The target was a double-stranded beta helix domain-containing protein from Pseudomonadota; the sequence used may represent a single domain.

Target sequence: MNDIDPTSPTPAPPSDAPERLSFEDDGRTPNSRYPVLCYRGLKTAQESSAEALEALFERNGWPPQWRGGVFDYHHYHARAHETLGVATGTATLILGGEDGRDIDIRAGDVLILPAGTGHCRRSASDDFQLVAAYPPSQQNWDLCRPGETDIATARATIEALANPDSDPVGGPGGALTAYWRD

The binding site comprised a strand bearing Gln65 and Trp66, neighbouring loops and the edge of a helix. It combined hydrophobic side chains (Trp66, Phe71, Tyr73, Trp141 and Leu143) with polar and charged ones, including Glu54, Asp72, Arg79, Asn140 and Arg145. The starting design was a 72-residue minibinder that met this surface with its first two helices.

Starting binder sequence: MTEEKLKLVRRVYERLRYNYERYLKENGGPFDEEKLKEEAKEFFRNMLKIDDEELLDFMAEGALFAVMHDVF

Folding the sequences together gives this model.
């Protein structure tokens, strides 16, 4: 098969590639032109806990910052891309805005949220814990709320934000660097 | 203080705890409390948009105490 045909869709990524989820700007939550990436069932997270995820994100250029959960009110970050690695337990999140899409996540999953992606926790198990990590220049993230934050300012901030040169799971050759392209 | 702001305060505590525990693992002590206090002040300033330095000092001292004694 000729993968260079300019009239064909981009070739499908390998079978172990992350799921891609796209969310349009809905006028209250800007979301991103880039897809959310969801890696399922990483071996590193299965073999260990938060420490293994922290080491993975650190060596791939996304310094980890905290352990905890996801807020139960809808929010987004205009100044930072965010990685959420699930160390223990399960949760259901709403992504992409207040009327967005439910996604179930569990230990071993990693979500990569481009700046602007709306998210909140619908439910979580008692032992739910994730590790959060951000690009080095984006450690001082903001908290934005649909209907409160000026969305025109948020859109401009998101558009100006640098794209990472490394995927927190796959490194410089990972899926993020292929899918977060203009 | 709203419920949403209280959750932001807890996130500051979680960030501070993360840094405190990393310092202990990497250095073994003694811990530089002034550096951690300044980090807490910056977290509170940015996340809660506080510019009152006396209030920031008070909140940072409380957060440092809570993190070091594991009481939050």
């Amino acid at each position: 098969m000729n993968d260079i045909d300019p009239t064909s869709p981009t070739p499908a990524p390998p079978s172990d590639a992350p799921e891609r989820l796209s969310f349009e700007d809905d006028g209250r939550t800007p979301n991103s032109r880039y897809p959310v990436l969801c890696y399922r069932g990483l071996k590193t997270a299965q073999e260990s806990s938060a420490e293994a995820l922290e080491a993975l994100f650190e060596r791939n250029g996304w310094p980890p910052q905290w352990r905890g959960g996801v807020f139960d009110y809808h929010h987004y970050h205009a100044r930072a891309h965010e990685t959420l690695g699930v160390a223990t337990g399960t949760a259901t999140l709403i992504l992409g805005g207040e009327d967005g899409r439910d996604i179930d996540i569990r230990a071993g999953d990693v979500l990569i949220l481009p700046a602007g992606t709306g998210h909140c926790r619908r439910s979580a198990s008692d032992d739910f814990q994730l590790v959060a990590a951000y690009p080095p220049s984006q450690q001082n993230w903001d908290l934005c709320r649909p209907g409160e934050t000026d969305i025109a300012t948020a859109r401009a901030t998101i558009e100006a934000l640098a794209n990472p040169d490394s995927d927190p799971v796959g490194g410089p050759g990972g899926a993020l660097t292929a899918y977060w392209r203009d | 203080m709203t419920e949403e702001k209280l959750k932001l305060v807890r996130r500051v505590y979680e960030r501070l705890r993360y840094n405190y525990e990393r310092y202990l693992k990497e250095n073994g002590g003694p811990f530089d409390e002034e550096k951690l206090k300044e980090e807490a002040k910056e977290f509170f300033r940015n996340m809660l948009k506080i510019d009152d330095e006396e209030l920031l000092d008070f909140m940072a001292e409380g957060a440092l105490f809570a993190v070091m004694h594991d009481v939050f």

All structures and effects on binding were computed with a model, and none was measured experimentally. Each design was made from the running best and compared with it.

## Design 1: R15M

Binder Arg15, in helix 1, lay against target Gln65 and Trp66 and formed hydrogen bonds with Gln65 and the backbone of Gln139. Replacing it with methionine increased predicted affinity, and this design became the running best.

Met15 gave up both hydrogen bonds but stayed against Gln65 and Trp66 and also reached Trp141. Elsewhere, binder Leu8 gained contact with target Trp141, binder Phe43 met target Asn140, and binder Lys49 hydrogen-bonded to the backbone of target Leu143. A flexible, nonpolar side chain probably suited the two tryptophans better than a charged group that is costly to remove from water.

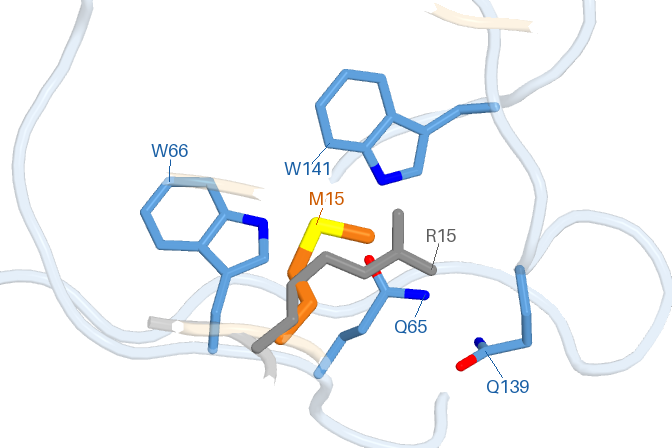
R15M, with the old side chain in gray, the new one in orange and target Gln65, Trp66, Gln139 and Trp141 in blue. Each close-up shows one of several predicted models, with close polar atoms joined by dashes; the description keeps to bonds found in a majority of the models.

## Design 2: K7Q+M47I

Binder Lys7, in helix 1, touched target Phe71 and formed a salt bridge with Asp72, while binder Met47, in helix 2, rested on target Trp141. The pair of mutations produced a large predicted loss.

No reliable bound arrangement was obtained. Glutamine cannot supply the charge for the salt bridge, and branched isoleucine may fit Trp141 poorly, but the two effects could not be separated.

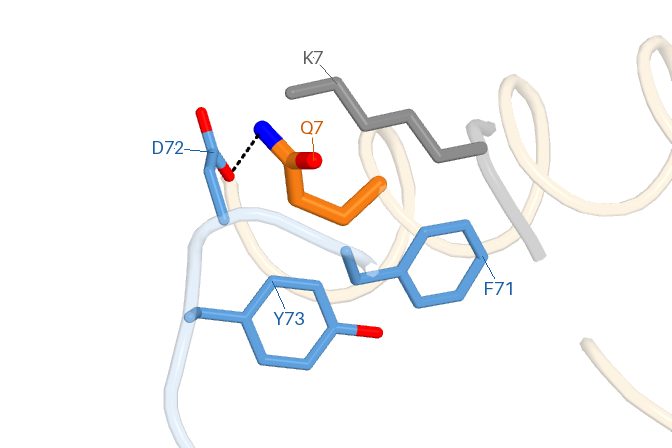
K7Q beside target Phe71, Asp72 and Tyr73.

## Design 3: E4Y+Y18N

In helix 1, binder Glu4 contacted target Tyr73, made a backbone hydrogen bond with it and formed a salt bridge with Arg145. Binder Tyr18 lay across target Glu54, Pro64, Gln65 and Trp66 and hydrogen-bonded to Glu54. With both replaced, predicted binding was sharply reduced.

The binder could not be placed with confidence. Loss of the salt bridge, of the broad ring at position 18, or of both may have been responsible.

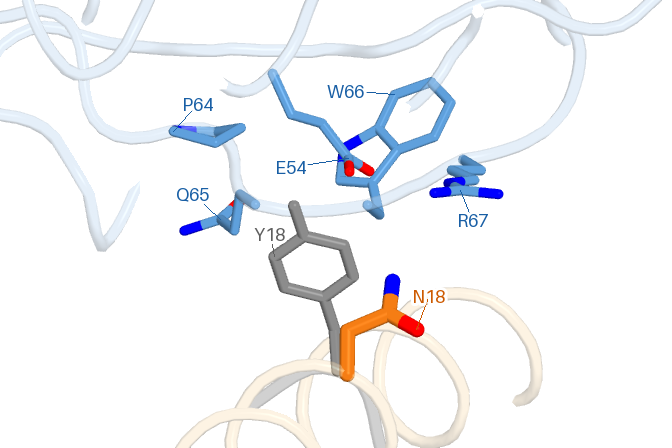
Y18N, overlaid on the earlier design's pose, with target Glu54, Pro64, Gln65, Trp66 and Arg67.

## Design 4: E42L

Binder Glu42, in helix 2, only grazed target Asn140. Leucine here was expected to reduce affinity greatly.

The modelled complex was uncertain, and so marginal a contact did not explain the result.

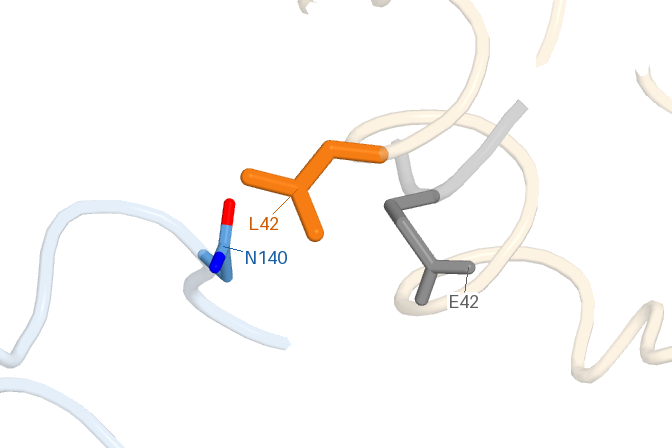
E42L near target Asn140.

## Design 5: R11K+Y18F

Binder Arg11, in helix 1, lay against target Trp66, Phe71 and Trp141 and hydrogen-bonded to the backbone of Gly69. Binder Tyr18 covered target Pro64 to Trp66 and hydrogen-bonded to Glu54. These two conservative mutations caused a steep decrease in predicted affinity.

No dependable pose emerged. Lysine keeps the charge but lacks the reach and flat guanidinium group of arginine, and phenylalanine lacks the tyrosine hydroxyl. Either mutation may therefore have removed a useful hydrogen bond.

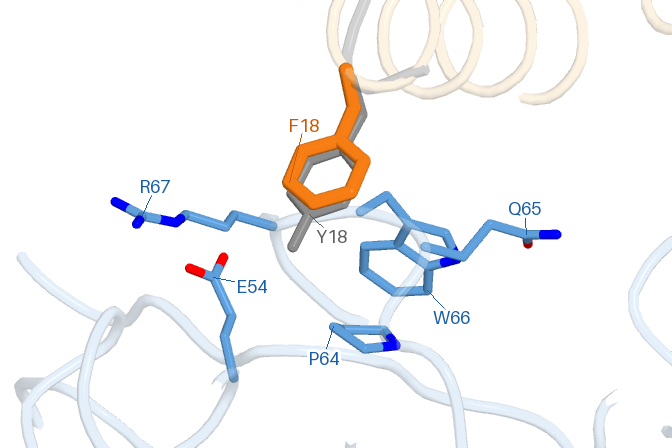
Y18F, superimposed on the earlier design's pose, with target Glu54, Pro64, Gln65, Trp66 and Arg67.

## Design 6: N46H

In the running best, binder Asn46 in helix 2 hydrogen-bonded to target Arg79. Histidine was expected to hurt binding severely.

Its contacts could not be assigned reliably. The bulkier ring may have been unable to present a hydrogen-bond acceptor where the small amide had.

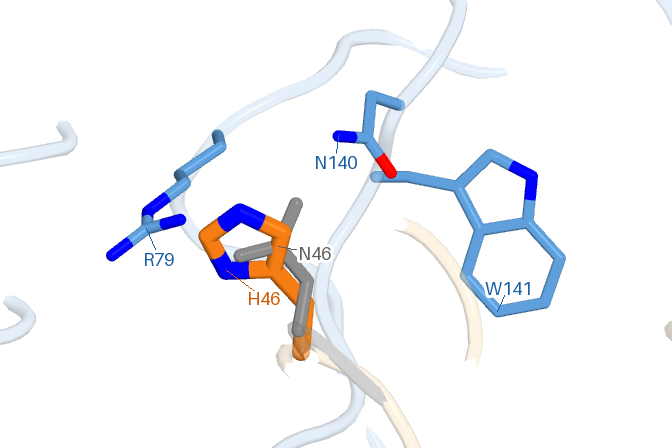
N46H, laid onto the earlier design's pose, with target Arg79, Asn140 and Trp141.

## Design 7: E4R+E42D

This design reversed the charge of binder Glu4, which contacted target Tyr73 and Arg145, and shortened binder Glu42, which brushed target Asn140. The result was a large predicted loss.

The binder's position was left uncertain. Arginine at position 4 could be repelled by target Arg145, although a contribution from E42D could not be excluded.

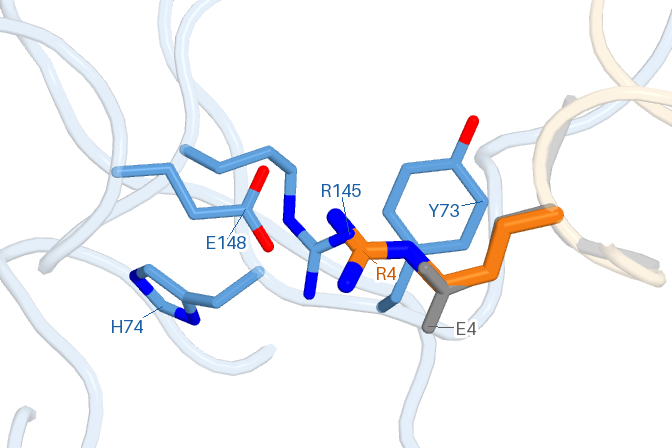
E4R, overlaid on the earlier design's pose, with target Tyr73, His74, Arg145 and Glu148.

## Design 8: E42M

Binder Glu42, at the fringe of the interface by target Asn140, was changed to methionine. Predicted binding was strongly reduced.

As with leucine, no trustworthy complex was obtained, and the contacts offered no explanation. Glutamate may instead have supported the binder's own helical structure.

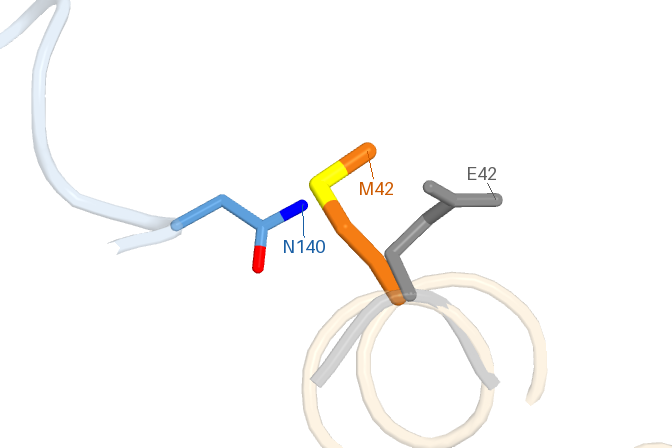
E42M, placed on the earlier design's pose, near target Asn140.

## Design 9: E14T+F43V

Binder Glu14, in helix 1, made only glancing contact with target Arg67, and binder Phe43, in helix 2, rested against target Asn140. Predicted affinity decreased greatly when both were mutated.

The model did not settle on a bound arrangement. Threonine and valine are both beta-branched and less favourable in helices, so either might have disturbed the fold; valine also removed aromatic bulk.

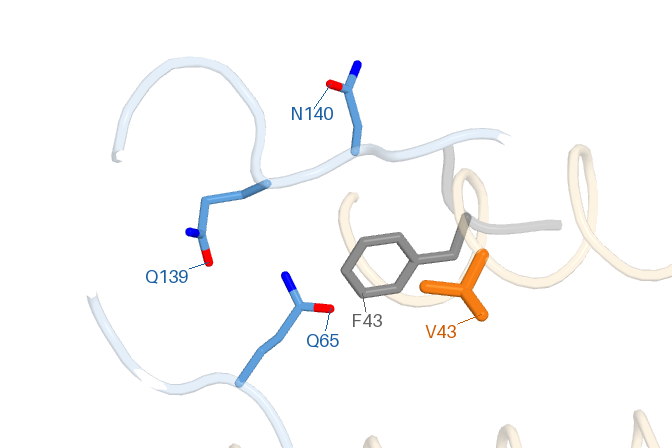
F43V with target Gln65, Gln139 and Asn140.

## Design 10: N46D

Binder Asn46, the hydrogen-bond partner of target Arg79, was exchanged for the similarly sized, negatively charged aspartate. A large predicted loss followed.

Although aspartate could in principle pair with arginine, no reliable pose supported such a bridge. Size alone apparently did not account for the preference for asparagine, and its neutral amide may have mattered.

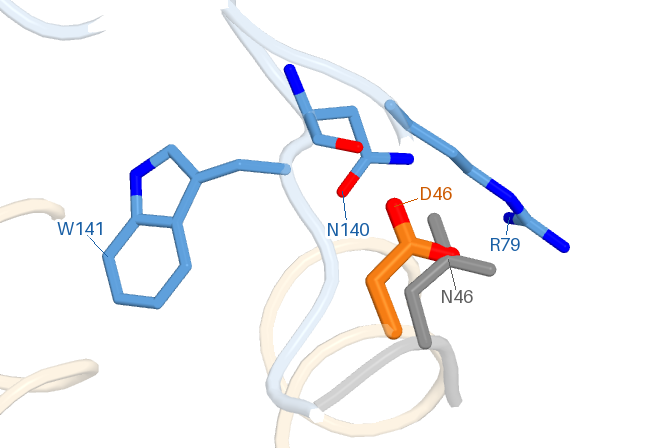
N46D, superimposed on the earlier design's pose, with target Arg79, Asn140 and Trp141.

## Design 11: N46L

Leucine replaced binder Asn46, putting a nonpolar group where the amide had met target Arg79. This mutation was expected to reduce affinity substantially.

The binding geometry was again uncertain. Together with the histidine and aspartate results, this suggested that the position favoured a small, neutral, polar side chain.

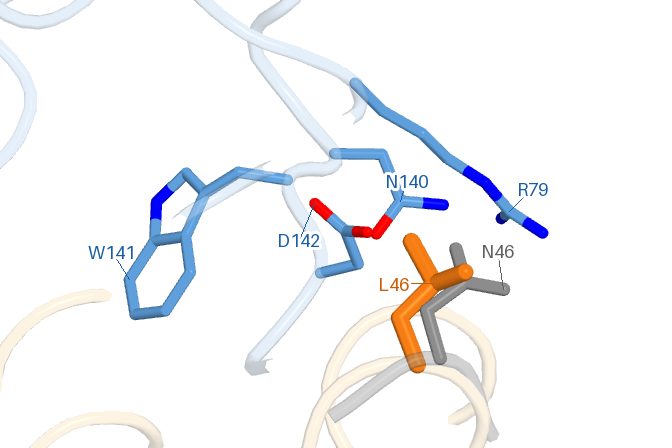
N46L, laid onto the earlier design's pose, with target Arg79, Asn140, Trp141 and Asp142.

## Design 12: R11Y

Tyrosine was substituted for binder Arg11, which lay among target Trp66, Phe71 and Trp141 and bonded to the Gly69 backbone. Predicted affinity decreased sharply.

No new contacts could be established with confidence. A rigid ring probably could not reproduce the way arginine extended along the aromatic residues to reach the backbone.

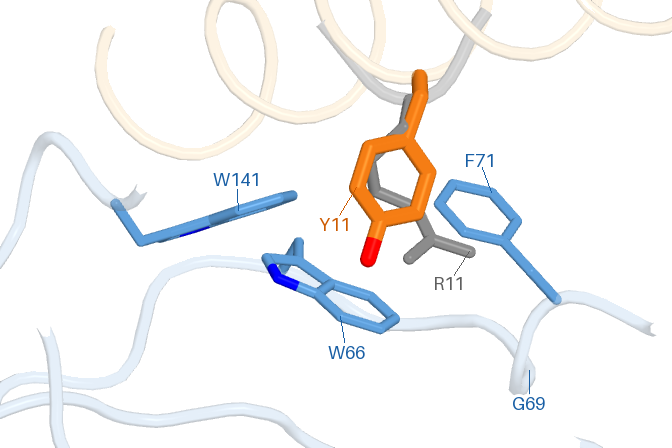
R11Y with target Trp66, Gly69, Phe71 and Trp141.

## Design 13: R11I+F43Y

Binder Arg11, which contacted the target's aromatic cluster and Gly69, was mutated together with binder Phe43, which touched target Asn140. Predicted binding was reduced, and design 1 remained the running best.

Ile11 still touched Trp66, Phe71 and Trp141 but lacked the Gly69 hydrogen bond. Tyr43 stayed against Asn140, and binder Glu14 gained contact with target Trp66. However, binder Glu4 lost its backbone hydrogen bond with target Tyr73, and binder Lys7 lost both its contact with target Phe71 and its salt bridge to Asp72. Nonpolar packing seemingly did not compensate for these losses, though neither mutation was tested alone.

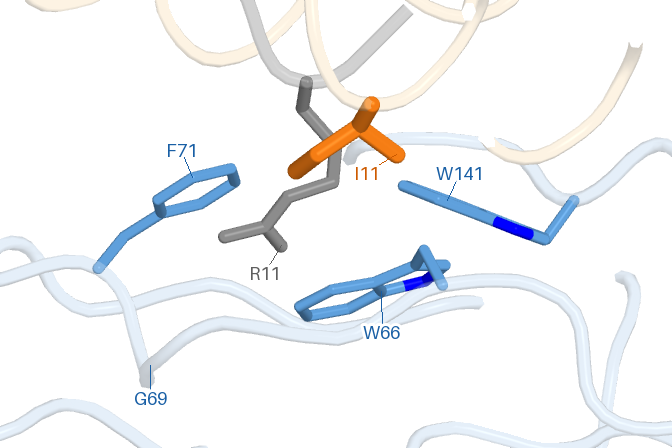
R11I among target Trp66, Gly69, Phe71 and Trp141.

## Design 14: E4Q+M47F

Binder Glu4 engaged target Tyr73 through packing and a backbone hydrogen bond, and Arg145 through a salt bridge. Binder Met47 lay on target Trp141. Mutating both gave a predicted gain, and this design became the running best.

Gln4 stayed against Tyr73, without the backbone bond, and hydrogen-bonded to Arg145. Phe47 covered both Asn140 and Trp141. Binder Asn46 gained contact with target Asn140 as binder Phe43 lost it. The hydrogen bonds from binder Tyr18 and Lys49 to target Glu54 and Leu143, respectively, also disappeared. Broader packing by the phenyl ring may have outweighed these losses while glutamine preserved a polar link, but the gain could be assigned only to the pair.

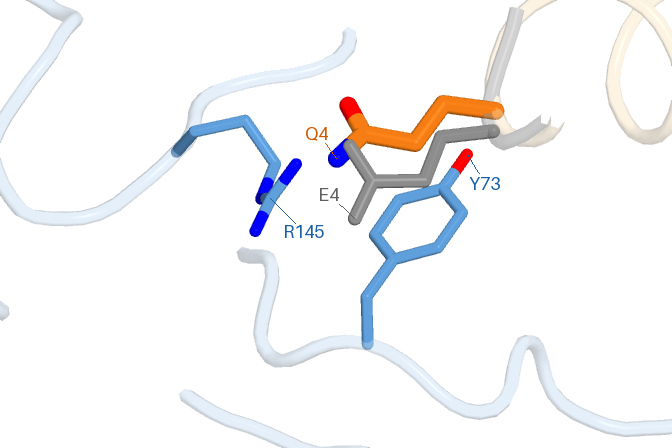
E4Q beside target Tyr73 and Arg145.

## Design 15: R11H+E42N

In the new running best, binder Arg11 retained its contacts with target Trp66, Phe71, Trp141 and the Gly69 backbone, whereas binder Glu42 had no consistent target partner. The two mutations were expected to hurt binding greatly and were not carried forward.

The binder shifted on the target. His11 touched the three aromatic residues without bonding to Gly69, and Asn42 met target Asn140. Binder Tyr18 regained its bond to target Glu54 and reached Arg67, and binder Phe43 met target Trp141. Binder Lys7, Leu8 and Met15 lost contact with target Phe71, Trp141 and Gln65, respectively. Loss of the Gly69 bond may have let helix 1 slip, although E42N could also have contributed.

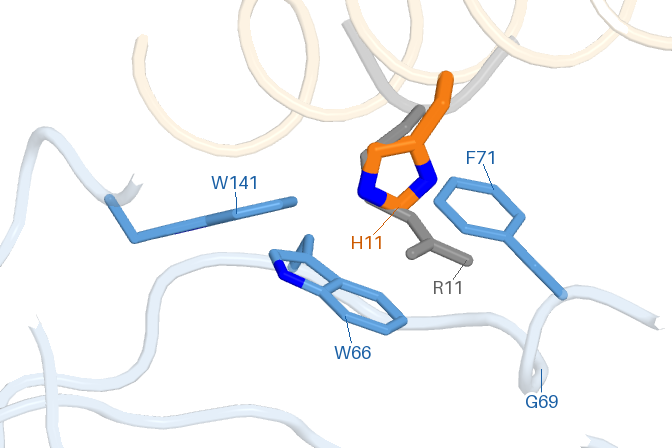
R11H with target Trp66, Gly69, Phe71 and Trp141.

## Final design and target preferences

The overall best was design 14, which carried E4Q+R15M+M47F and showed a large predicted gain over the starting design. Its interface was modelled with confidence.

Final binder sequence: MTEQKLKLVRRVYEMLRYNYERYLKENGGPFDEEKLKEEAKEFFRNFLKIDDEELLDFMAEGALFAVMHDVF

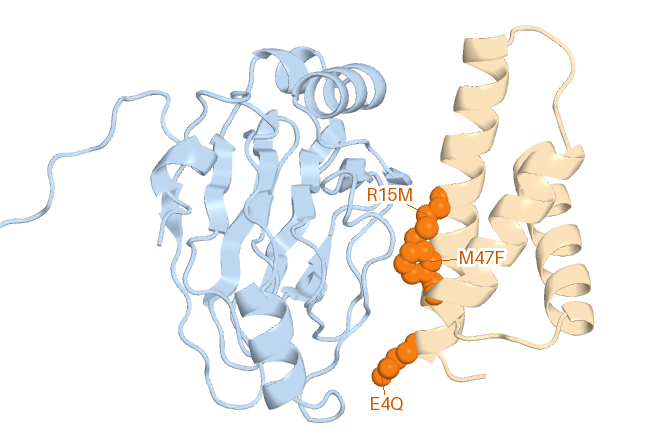
The final complex, with the target in pale blue, the binder in pale orange and side chains that differ from the start as orange spheres.

The predictions favoured a binder whose first helix covered target Trp66, Phe71 and Trp141 with Leu8, Arg11 and a flexible, nonpolar Met15. Arginine at position 11 combined packing with a hydrogen bond to the target backbone, and every design that replaced it lost predicted affinity, although only tyrosine was tested alone. Around this core, the best design placed a polar Gln4 by target Tyr73 and Arg145, a positive Lys7 by target Asp72, and an aromatic Tyr18 over target Glu54, Pro64 and Gln65. Helix 2 met the target's Asn140 and Trp141 loop with a small neutral amide at position 46 and an aromatic ring at position 47. The evidence for positions 4, 7, 18 and 47 came only from paired mutations.

The predictions argued against replacing binder Arg11 or Asn46, and against nonpolar substitutes for Glu42 despite its minimal target contact. With less certainty, they also disfavoured a positive or aromatic residue at position 4, removal of the Lys7 charge or Tyr18 hydroxyl, and beta-branched residues at positions 14, 43 and 47.